Nanobody mutations against a DUF4595 domain-containing protein

The target was a DUF4595 domain-containing protein from Bacteroidota.

Target sequence: MNFMQTMYHAISKATRLLAISGILFLASCKKDHSDEPAPAPETVKLREYTDGDDFIKFQYDAGGILKKATVKNEISTSGTIVDFDISYGAGNKISELNSSAGEKIVPVYENGILKRADNFVAGERTGYTNYQFEGGNIKRATIYKKEDDDYTPILEFIYTYNNSGNVSEGVIMVGTDTPGEMVRYGHAAMQYDQKTNPLYAYKDFLVLIWEGVSKNNIAVEDVYDAQLVLQDRYTYSYTYKSNGLPEKADVQIGLPGQPSANSSVGFAYQQ

Starting nanobody, numbered sequentially along the chain: QVQLVESGGGLVQPGRSLRLSCAASGYKPSPIVMAWYRQAPGKQRELVASINIAGSTNYADSVKGRFTISRDNGKNTVYLQMNSLKPEDTAVYYCNVKIDDYWGQGTQVTVSS

The two are predicted to dock like this:
């Protein structure tokens, strides 16, 4: 792999951070839900999702409920493979994630709405995420890390919605070496297909590991740096199953007229 | 202008310890993922350890249990504590801001009697 391709992979990973934050929690547009019915949740389940070198593997209990997810993500798991055991409480809401990396994630709900998720290591709270919702849609997620006796914001995702109810833009803010100070890292602007995204069924889990999900499949993502300069474009070309669910996507990464890289997205379903 | 400056390398006997440091300057955001790589003579560069902004870590199998990566977000600095050093750990060690692909110039670690 030459130096230019290595640079494109680094930019691509920055794009995934922006895509993860801005895209994955987006509500899909139902107005173009013309003739393709949504698959019944109990009859269509993912076994594996792949996105380049990253993946999520899904495992279910005998009743068909997600009990474990195996995740490799460059950002949220530092590229290590982490198993999350998923526990449920009242109203079939996730009550706890227990990770093979020794971390416990405990969501806190107010009036049935996710308000916060607390992170514990060895019984000590090491951080938490605050969630803000507006009109049933996530608007902001702010990650705090314990620094001495205080919690400092280190990462923040901010979502902007278009008239169709889809997130059109996601912004990432990152902490600095000055406690409490946050600066713009970058943002992404997104366009979608009109087909159901199978990952949406897992949104309650995904949001707890800093991955949002949309109702439709991302078709184009433009990534901008902190100076609002367009850095990269991701263009997704899907292959769909006869039921309208995606099977894979070929991903072209690069601005028009520049060297490009290729990646892939894969969807494997439970039979 | 972003600069990553490694320090703490040197010549040590097998079984001893070293602590590497890497300070990121000119990079206003806290790095989201920082890493240590190494390159031995005649070999390809390999990941040694990485750490995200929240403190989650990853280690190569060859160093797991002997090396510890840590970071100080208040100083934009990443550390590599290297215990029980072996001759096989001899390499140039590079600091990396992984997502943005910034690299330091490297620091030599030599484990020899």
């Amino acid at each position: 792999m030459n130096f230019m391709q290595t640079m494109y992979h680094a930019i691509s990973k920055a794009t995934r951070l922006l895509a993860i934050s801005g895209i994955l929690f987006l509500a899909s547009c139902k107005k173009d839900h013309s003739d393709e019915p949504a698959p019944a949740p109990e009859t269509v389940k993912l076994r594996e999702y792949t996105d380049g070198d990253d993946f999520i593997k899904f495992q279910y209990d005998a009743g068909g409920i997600l009990k474990k997810a195996t995740v490799k993500n460059e950002i949220s798991t530092s590229g290590t493979i982490v198993d999350f055991d998923i526990s449920y409480g009242a109203g079939n809401k996730i009550s706890e994630l227990n990770s093979s990396a020794g971390e416990k994630i405990v969501p806190v709900y107010e009036n049935g709405i996710l308000k916060r998720a607390d992170n514990f290591v060895a019984g000590e709270r090491t951080g938490y995420t605050n969630y803000q919702f507006e009109g049933g849609n996530i608007k902001r997620a702010t990650i705090y890390k314990k620094e001495d006796d205080d919690y400092t914001p280190i990462l923040e995702f901010i979502y902007t919605y278009n008239n169709s109810g889809n997130v059109s833009e996601g912004v990432i803010m990152v902490g600095t070496d000055t406690p409490g100070e946050m600066v713009r890292y970058g943002h992404a602007a997104m366009q979608y297909d009109q087909k159901t995204n199978p990952l949406y069924a897992y949104k309650d889990f995904l949001v707890l590991i800093w991955e949002g999900v949309s109702k439709n499949n991302i078709a184009v993502e433009d990534v901008y740096d902190a100076q609002l300069v367009l850095q990269d474009r991701y263009t997704y070309s899907y292959t769909y199953k006869s039921n309208g669910l995606p099977e894979k996507a070929d991903v072209q990464i690069g601005l028009p007229g520049q060297p490009s890289a290729n990646s892939s997205v894969g969807f494997a379903y439970q039979q | 202008q972003v600069q990553l400056v490694e320090s703490g390398g040197g010549l040590v006997q097998p079984g001893r310890s070293l602590r590497l440091s890497c300070a990121a300057s000119g990079y206003k955001p806290s790095p989201i993922v920082m890493a240590w790589y190494r390159q031995a003579p005649g070999k390809q560069r390999e990941l040694v350890a990485s750490i995200n902004i929240a403190g989650s870590t990853n280690y190569a199998d060859s160093v797991k249990g002997r090396f510890t990566i840590s970071r100080d977000n208040g100083k934009n600095t990443v550390y590599l504590q290297m215990n029980s050093l072996k001759p096989e750990d001899t390499a140039v060690y590079y600091c990396n801001v992984k997502i943005d692909d910034y690299w330091g110039q490297g620091t030599q670690v030599t484990v020899s009697s």

Every structure and effect on binding described here was computed, not measured in an experiment.

The first design was A54Q/N58Q/D100L. In the nanobody's CDR2, Ala54 lay against target Trp210, while Asn58 touched Ser78 and Thr80 and hydrogen-bonded to the Ser78 backbone. In CDR3, Asp100 hydrogen-bonded to target Tyr185. In terms of predicted binding, this was a large step backward from the starting baseline. The complex could not be modelled reliably, and no single mutation could be blamed.

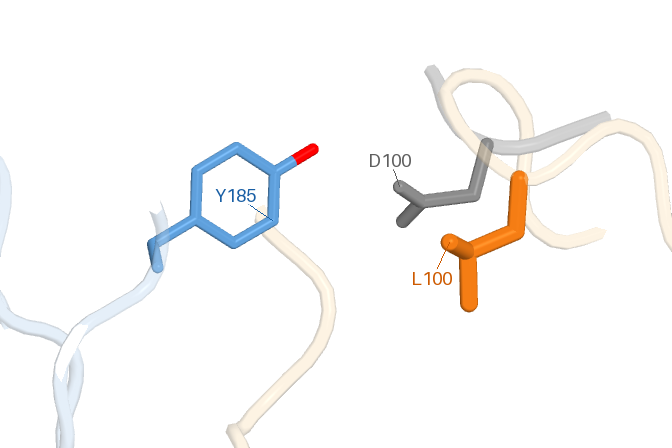
D100L near target Tyr185, overlaid on the baseline pose, with the old side chain gray, the new one orange and target residues blue. In every panel, a dashed line is a polar contact in that particular model; the text goes by what most predictions agree on, which may be fewer bonds.

Next came I32V/S56K/D100L. Ile32 in CDR1 rested against target Ile75, Val174 and Tyr185, the backbone of Ser56 in CDR2 bonded to Ser78, and Asp100 bonded to Tyr185. With these mutations, the complex was expected to be less stable. Its geometry was uncertain. The shorter valine may have underfilled a hydrophobic patch, though either other mutation could have been responsible.

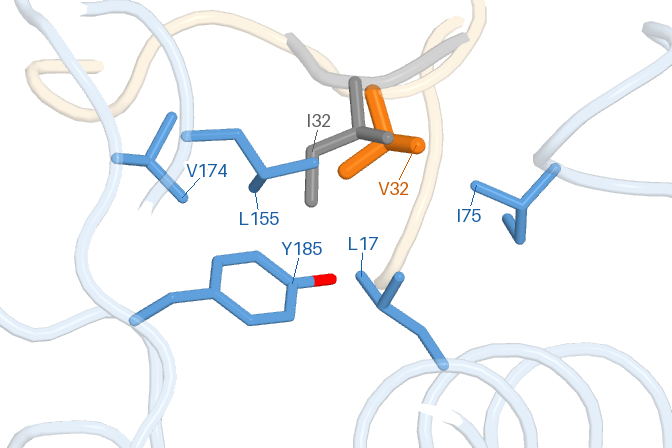
I32V overlaid on the baseline pose, with target Ile75, Val174 and Tyr185.

N52H/S56Y/D101W replaced Asn52 and Ser56, which hydrogen-bonded to the target's loop at Ile75 and Ser78, and Asp101 in CDR3, which only grazed Thr6. Predicted binding came out much weaker than for the baseline. No dependable binding mode emerged. Two aromatic rings may have been too bulky beside a loop held by small polar residues.

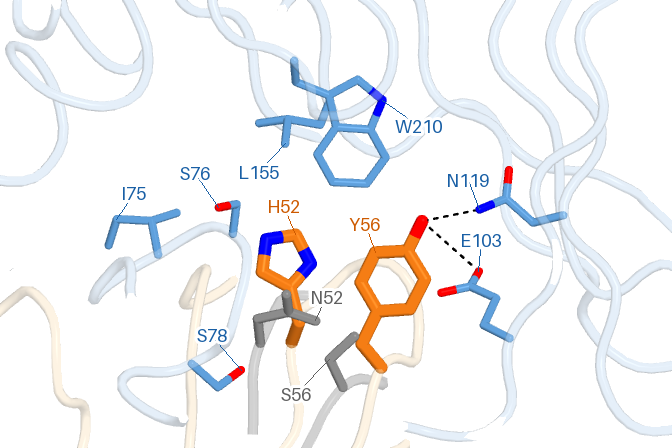
S56Y and N52H near target Ile75, Ser76 and Ser78.

I53K/D100Y/D101F changed Ile53 in CDR2, which lay against target Ile154, along with the aspartates beside Tyr185 and Thr6. Introduced into the nanobody, it gave a severely compromised predicted affinity. The placement on the target was unclear. Lysine would be a poor partner for a hydrophobic residue like Ile154, but its effect was not isolated.

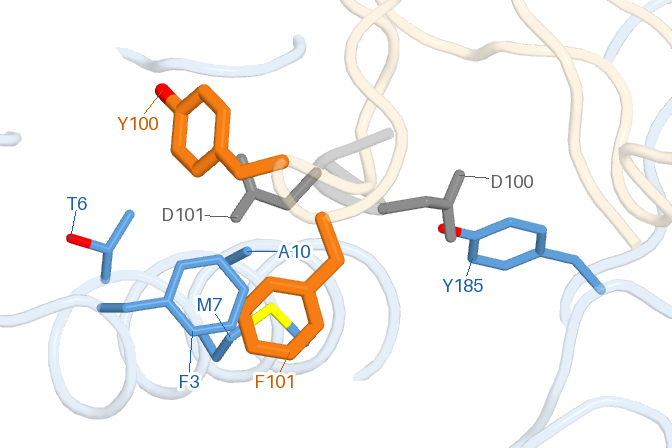
D101F and D100Y overlaid on the baseline pose, near target Thr6, Met7 and Tyr185.

S56D/I99L/D101I involved Ser56 beside target Ser78, Asp101 near Thr6, and Ile99 in CDR3, which touched Lys13 and Ile75. For predicted binding it was neither a clear gain nor a loss, and the baseline was kept. Leu99 met target Ala14 and Ile75, and Ile101 reached Met7. However, Asp56 sat near the like-charged Glu103, and Asp100 lost its bond to Tyr185. These costs may have cancelled the new hydrophobic contacts.

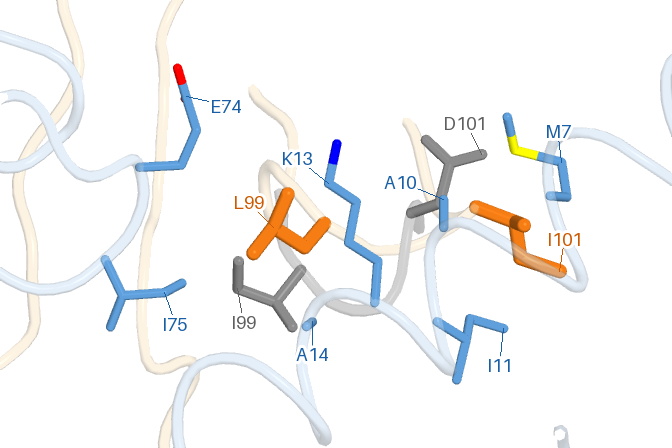
I99L and D101I with target Met7, Lys13, Ala14 and Ile75.

I51Q/I53Y/T57D lay entirely in CDR2. Ile51 brushed target Ser78, Thr57 brushed Ser78 and Thr80, and Ile53 contacted Ile154. The resulting complex was predicted to be far less stable, and its structure remained unresolved. Position 51 usually faces a nanobody's core, so a polar glutamine might have disturbed CDR2, as might losing the isoleucine at 53.

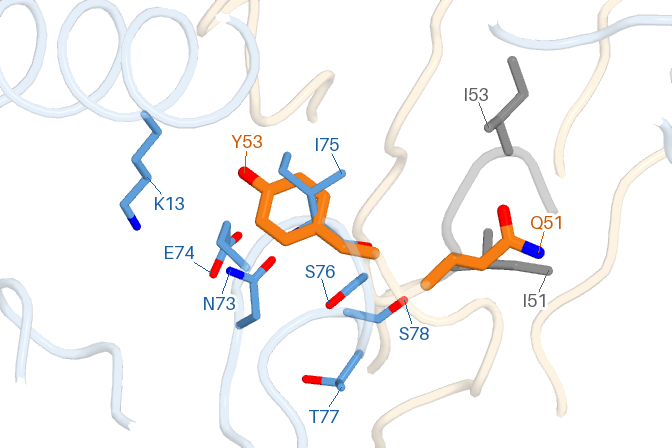
I53Y and I51Q overlaid on the baseline pose, beside the target stretch from Asn73 to Ser78.

I99F put an aromatic ring in place of the isoleucine touching target Lys13 and Ile75. Computed binding came out weaker than for the baseline. The model gave no trustworthy contacts to explain why.

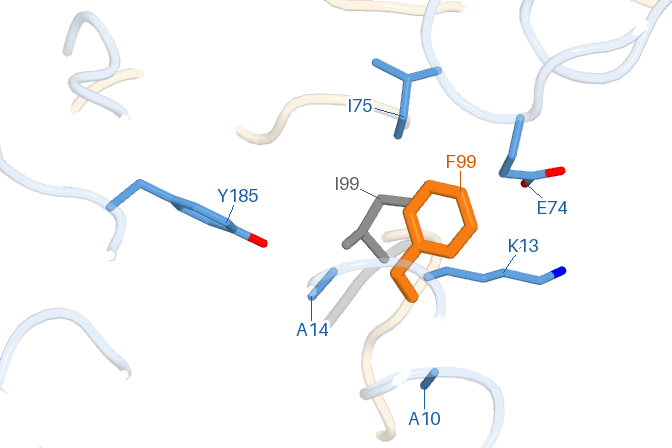
I99F overlaid on the baseline pose, near target Ala10, Lys13, Ala14 and Ile75.

S30I/A54V/I99F paired that mutation with changes to Ser30 in CDR1, which hydrogen-bonded to the backbone of target Gly175, and Ala54, next to Trp210. Predicted affinity improved, and this design became the baseline. Ile30 kept the backbone-to-backbone bond and lay along target Gly175 and Thr176. Val54 touched Ile143 as well as Trp210, and Phe99 settled against Ala10, Ile11 and Ala14. Asn52 gained a bond to the Glu74 backbone and Ser56 moved against Ser78, while the Ser50 bond to Ser78 and the Asp100 bond to Tyr185 disappeared. Since I99F alone had done worse, the gain probably depended on added hydrophobic contact at 30, 54 or both.

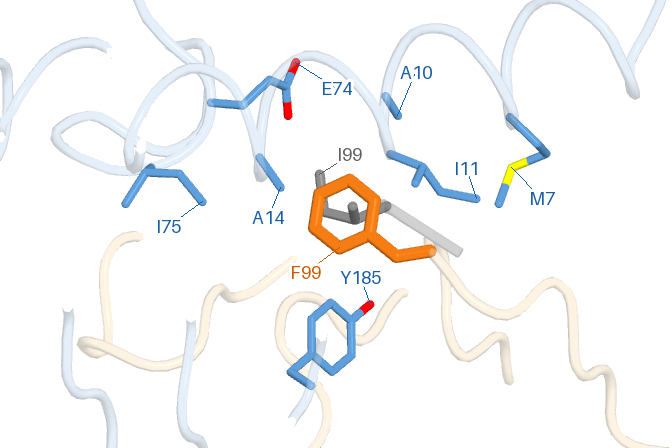
I99F with target Ala10, Ile11, Ala14 and Ile75.

I32W enlarged the CDR1 residue that now rested against target Val174 and Tyr185. In terms of predicted binding, it was a major step backward. No reliable complex was obtained. Tryptophan was probably too large for a site that isoleucine already filled.

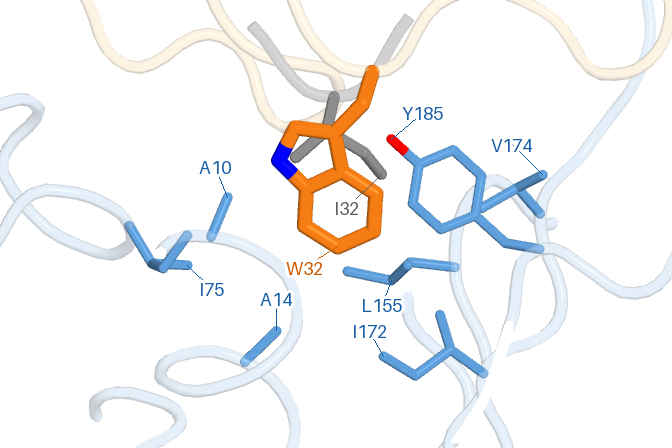
I32W among target Ile75, Leu155, Val174 and Tyr185.

I30F/T57K replaced Ile30, lying along target Gly175 and Thr176, and Thr57, in light contact with Thr77, Ser78 and Thr80. The modelled complex was much less stable with this pair, and its arrangement was doubtful. The ring may have crowded the backbone bond to Gly175, although the lysine could equally have been the cause.

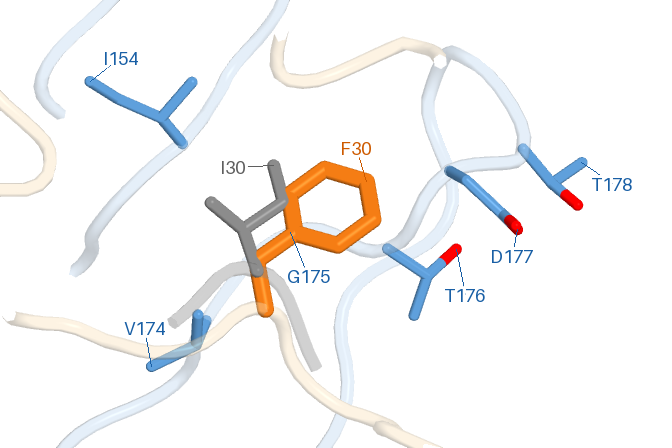
I30F overlaid on the baseline pose, near target Ile154, Gly175 and Thr176.

S50Q lengthened a CDR2 residue that by now only skimmed target Ser78. Predicted binding came out stronger, and the mutation joined the baseline. Gln50 lay against Ser78 and hydrogen-bonded to its backbone, restoring the link that Ser50 had made at the start. Phe99 gained contact with target Ile75, while Asn52 lost its bond to Glu74 and Ser56 its close fit against Ser78. The longer polar side chain apparently spanned a gap that serine no longer could.

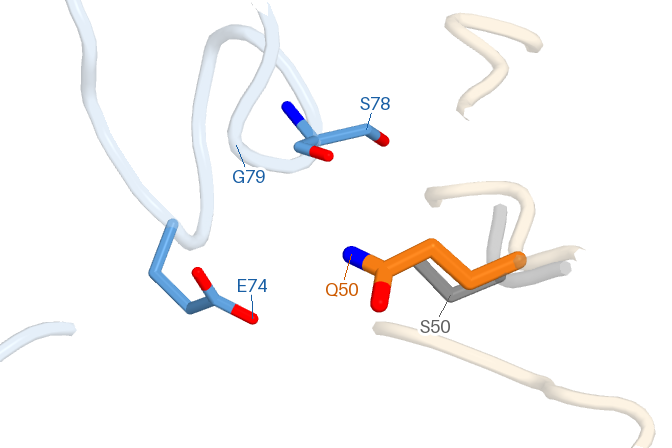
S50Q with target Glu74, Ser78 and Gly79.

K28Y replaced a CDR1 lysine that lay against target Thr176 and Val183 and formed a salt bridge with Glu181. It left the predicted affinity badly compromised. No clear binding mode was found, but the lost charge was a likely reason, since tyrosine can offer hydrophobic contact but no salt bridge.

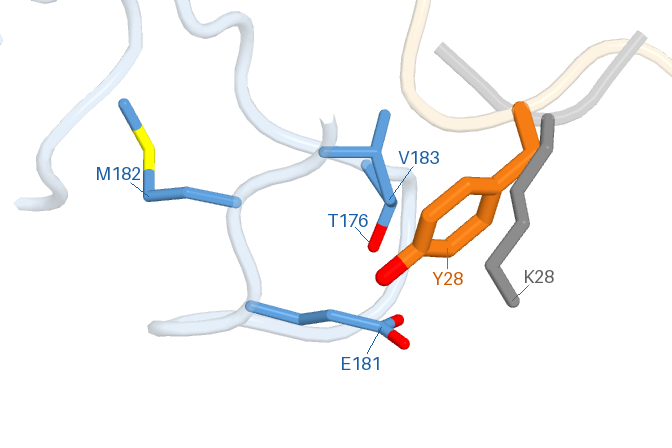
K28Y overlaid on the baseline pose, near target Thr176, Glu181 and Val183.

P29V/I30K/N58T altered Pro29 in CDR1, against target Val174, Ile30, along Gly175 and Thr176, and Asn58, at Ser78 and Thr80. For predicted binding, it was a large step down from the baseline. Val29 still touched Val174, and Thr58 kept the Ser78 backbone bond but fitted less closely against that residue. Lys30 retained the contacts of Ile30, reached Ile154 and formed a salt bridge with Glu147. Lys28 left Val183 but gained a backbone bond to Asp177, and the Val54 backbone bonded to Lys145. These contacts did not explain the drop. Losing proline's rigidity or partly burying a lysine may have contributed.

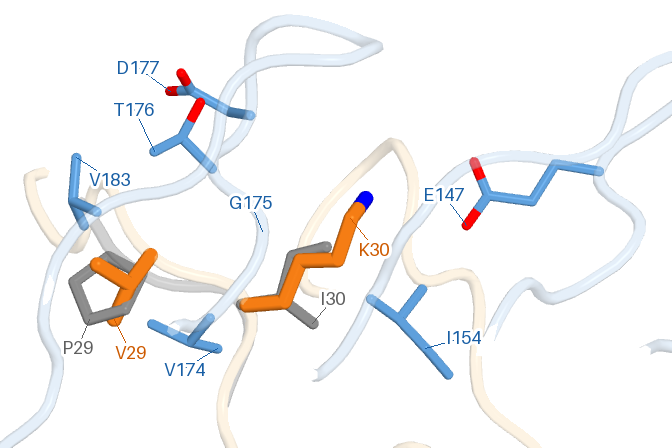
I30K and P29V with target Glu147, Ile154, Val174 and Gly175.

S56T/F99L changed Ser56, which hydrogen-bonded to target Thr77 and Ser78, and Phe99, which touched Ala10, Glu74 and Ile75. With both mutations the complex was predicted to be more stable, and they were carried forward. Thr56 lost the Thr77 bond, kept its backbone bond to Ser78 and nestled against both residues. Leu99 rested on Ile75 alone. Threonine's extra methyl group may have improved the fit to the loop, and leucine may have been easier to accommodate, but their effects were not separated.

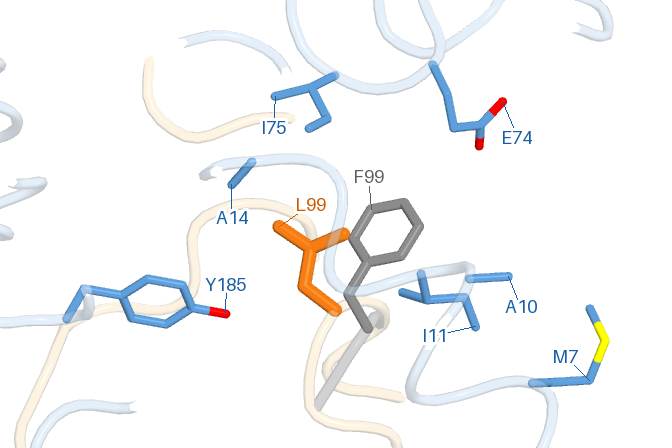
F99L with target Ala10, Glu74 and Ile75.

The best design overall was therefore S30I/S50Q/A54V/S56T/I99L, with a confidently modelled interface and far better predicted binding than the start.

Final sequence: QVQLVESGGGLVQPGRSLRLSCAASGYKPIPIVMAWYRQAPGKQRELVAQINIVGTTNYADSVKGRFTISRDNGKNTVYLQMNSLKPEDTAVYYCNVKLDDYWGQGTQVTVSS

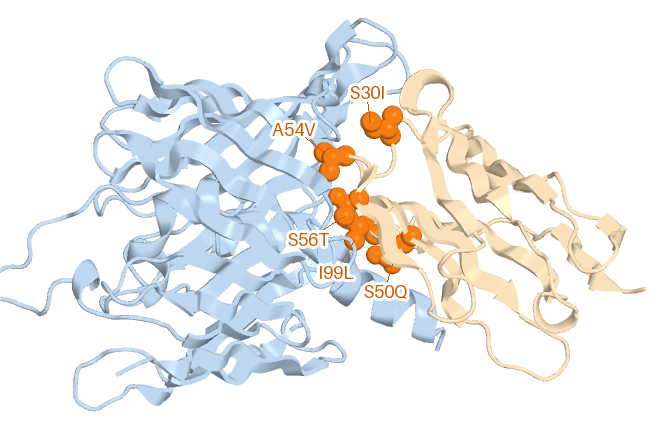
The whole final complex, with the target pale blue, the nanobody pale orange and the side chains that differ from the start as orange spheres.

The predictions favored a binder with compact hydrophobic side chains against the target's strands and nearby Trp210. Nanobody Pro29 and Ile32 covered target Val174, Val183 and Tyr185, Ile30 and Ile53 met Ile154, and Val54 met Trp210. Ile30 also kept a backbone bond to Gly175, and Leu99 covered Ile75.

Along the target loop from Glu74 to Thr80, the predictions favored neutral polar residues able to bond to its backbone: Gln50, Asn52, Thr56 and Asn58. Gln50, which finally bonded to Glu74 as well, was the only mutation to improve predicted binding on its own. Positive charge suited position 28, opposite target Glu181, and Lys98 paired with Glu74. In the final model, framework Asn73 bonded to target Glu147 and Asp100 again bonded to Tyr185, although one earlier gain had come without the Tyr185 bond.

The predictions argued most directly against tyrosine at 28 and tryptophan at 32, while phenylalanine at 99 depended on its context. Aromatic residues at 30, 52, 53 and 56, and lysine at 30, 53, 56 and 57, appeared only in combinations that scored worse, so the case for avoiding them was less certain.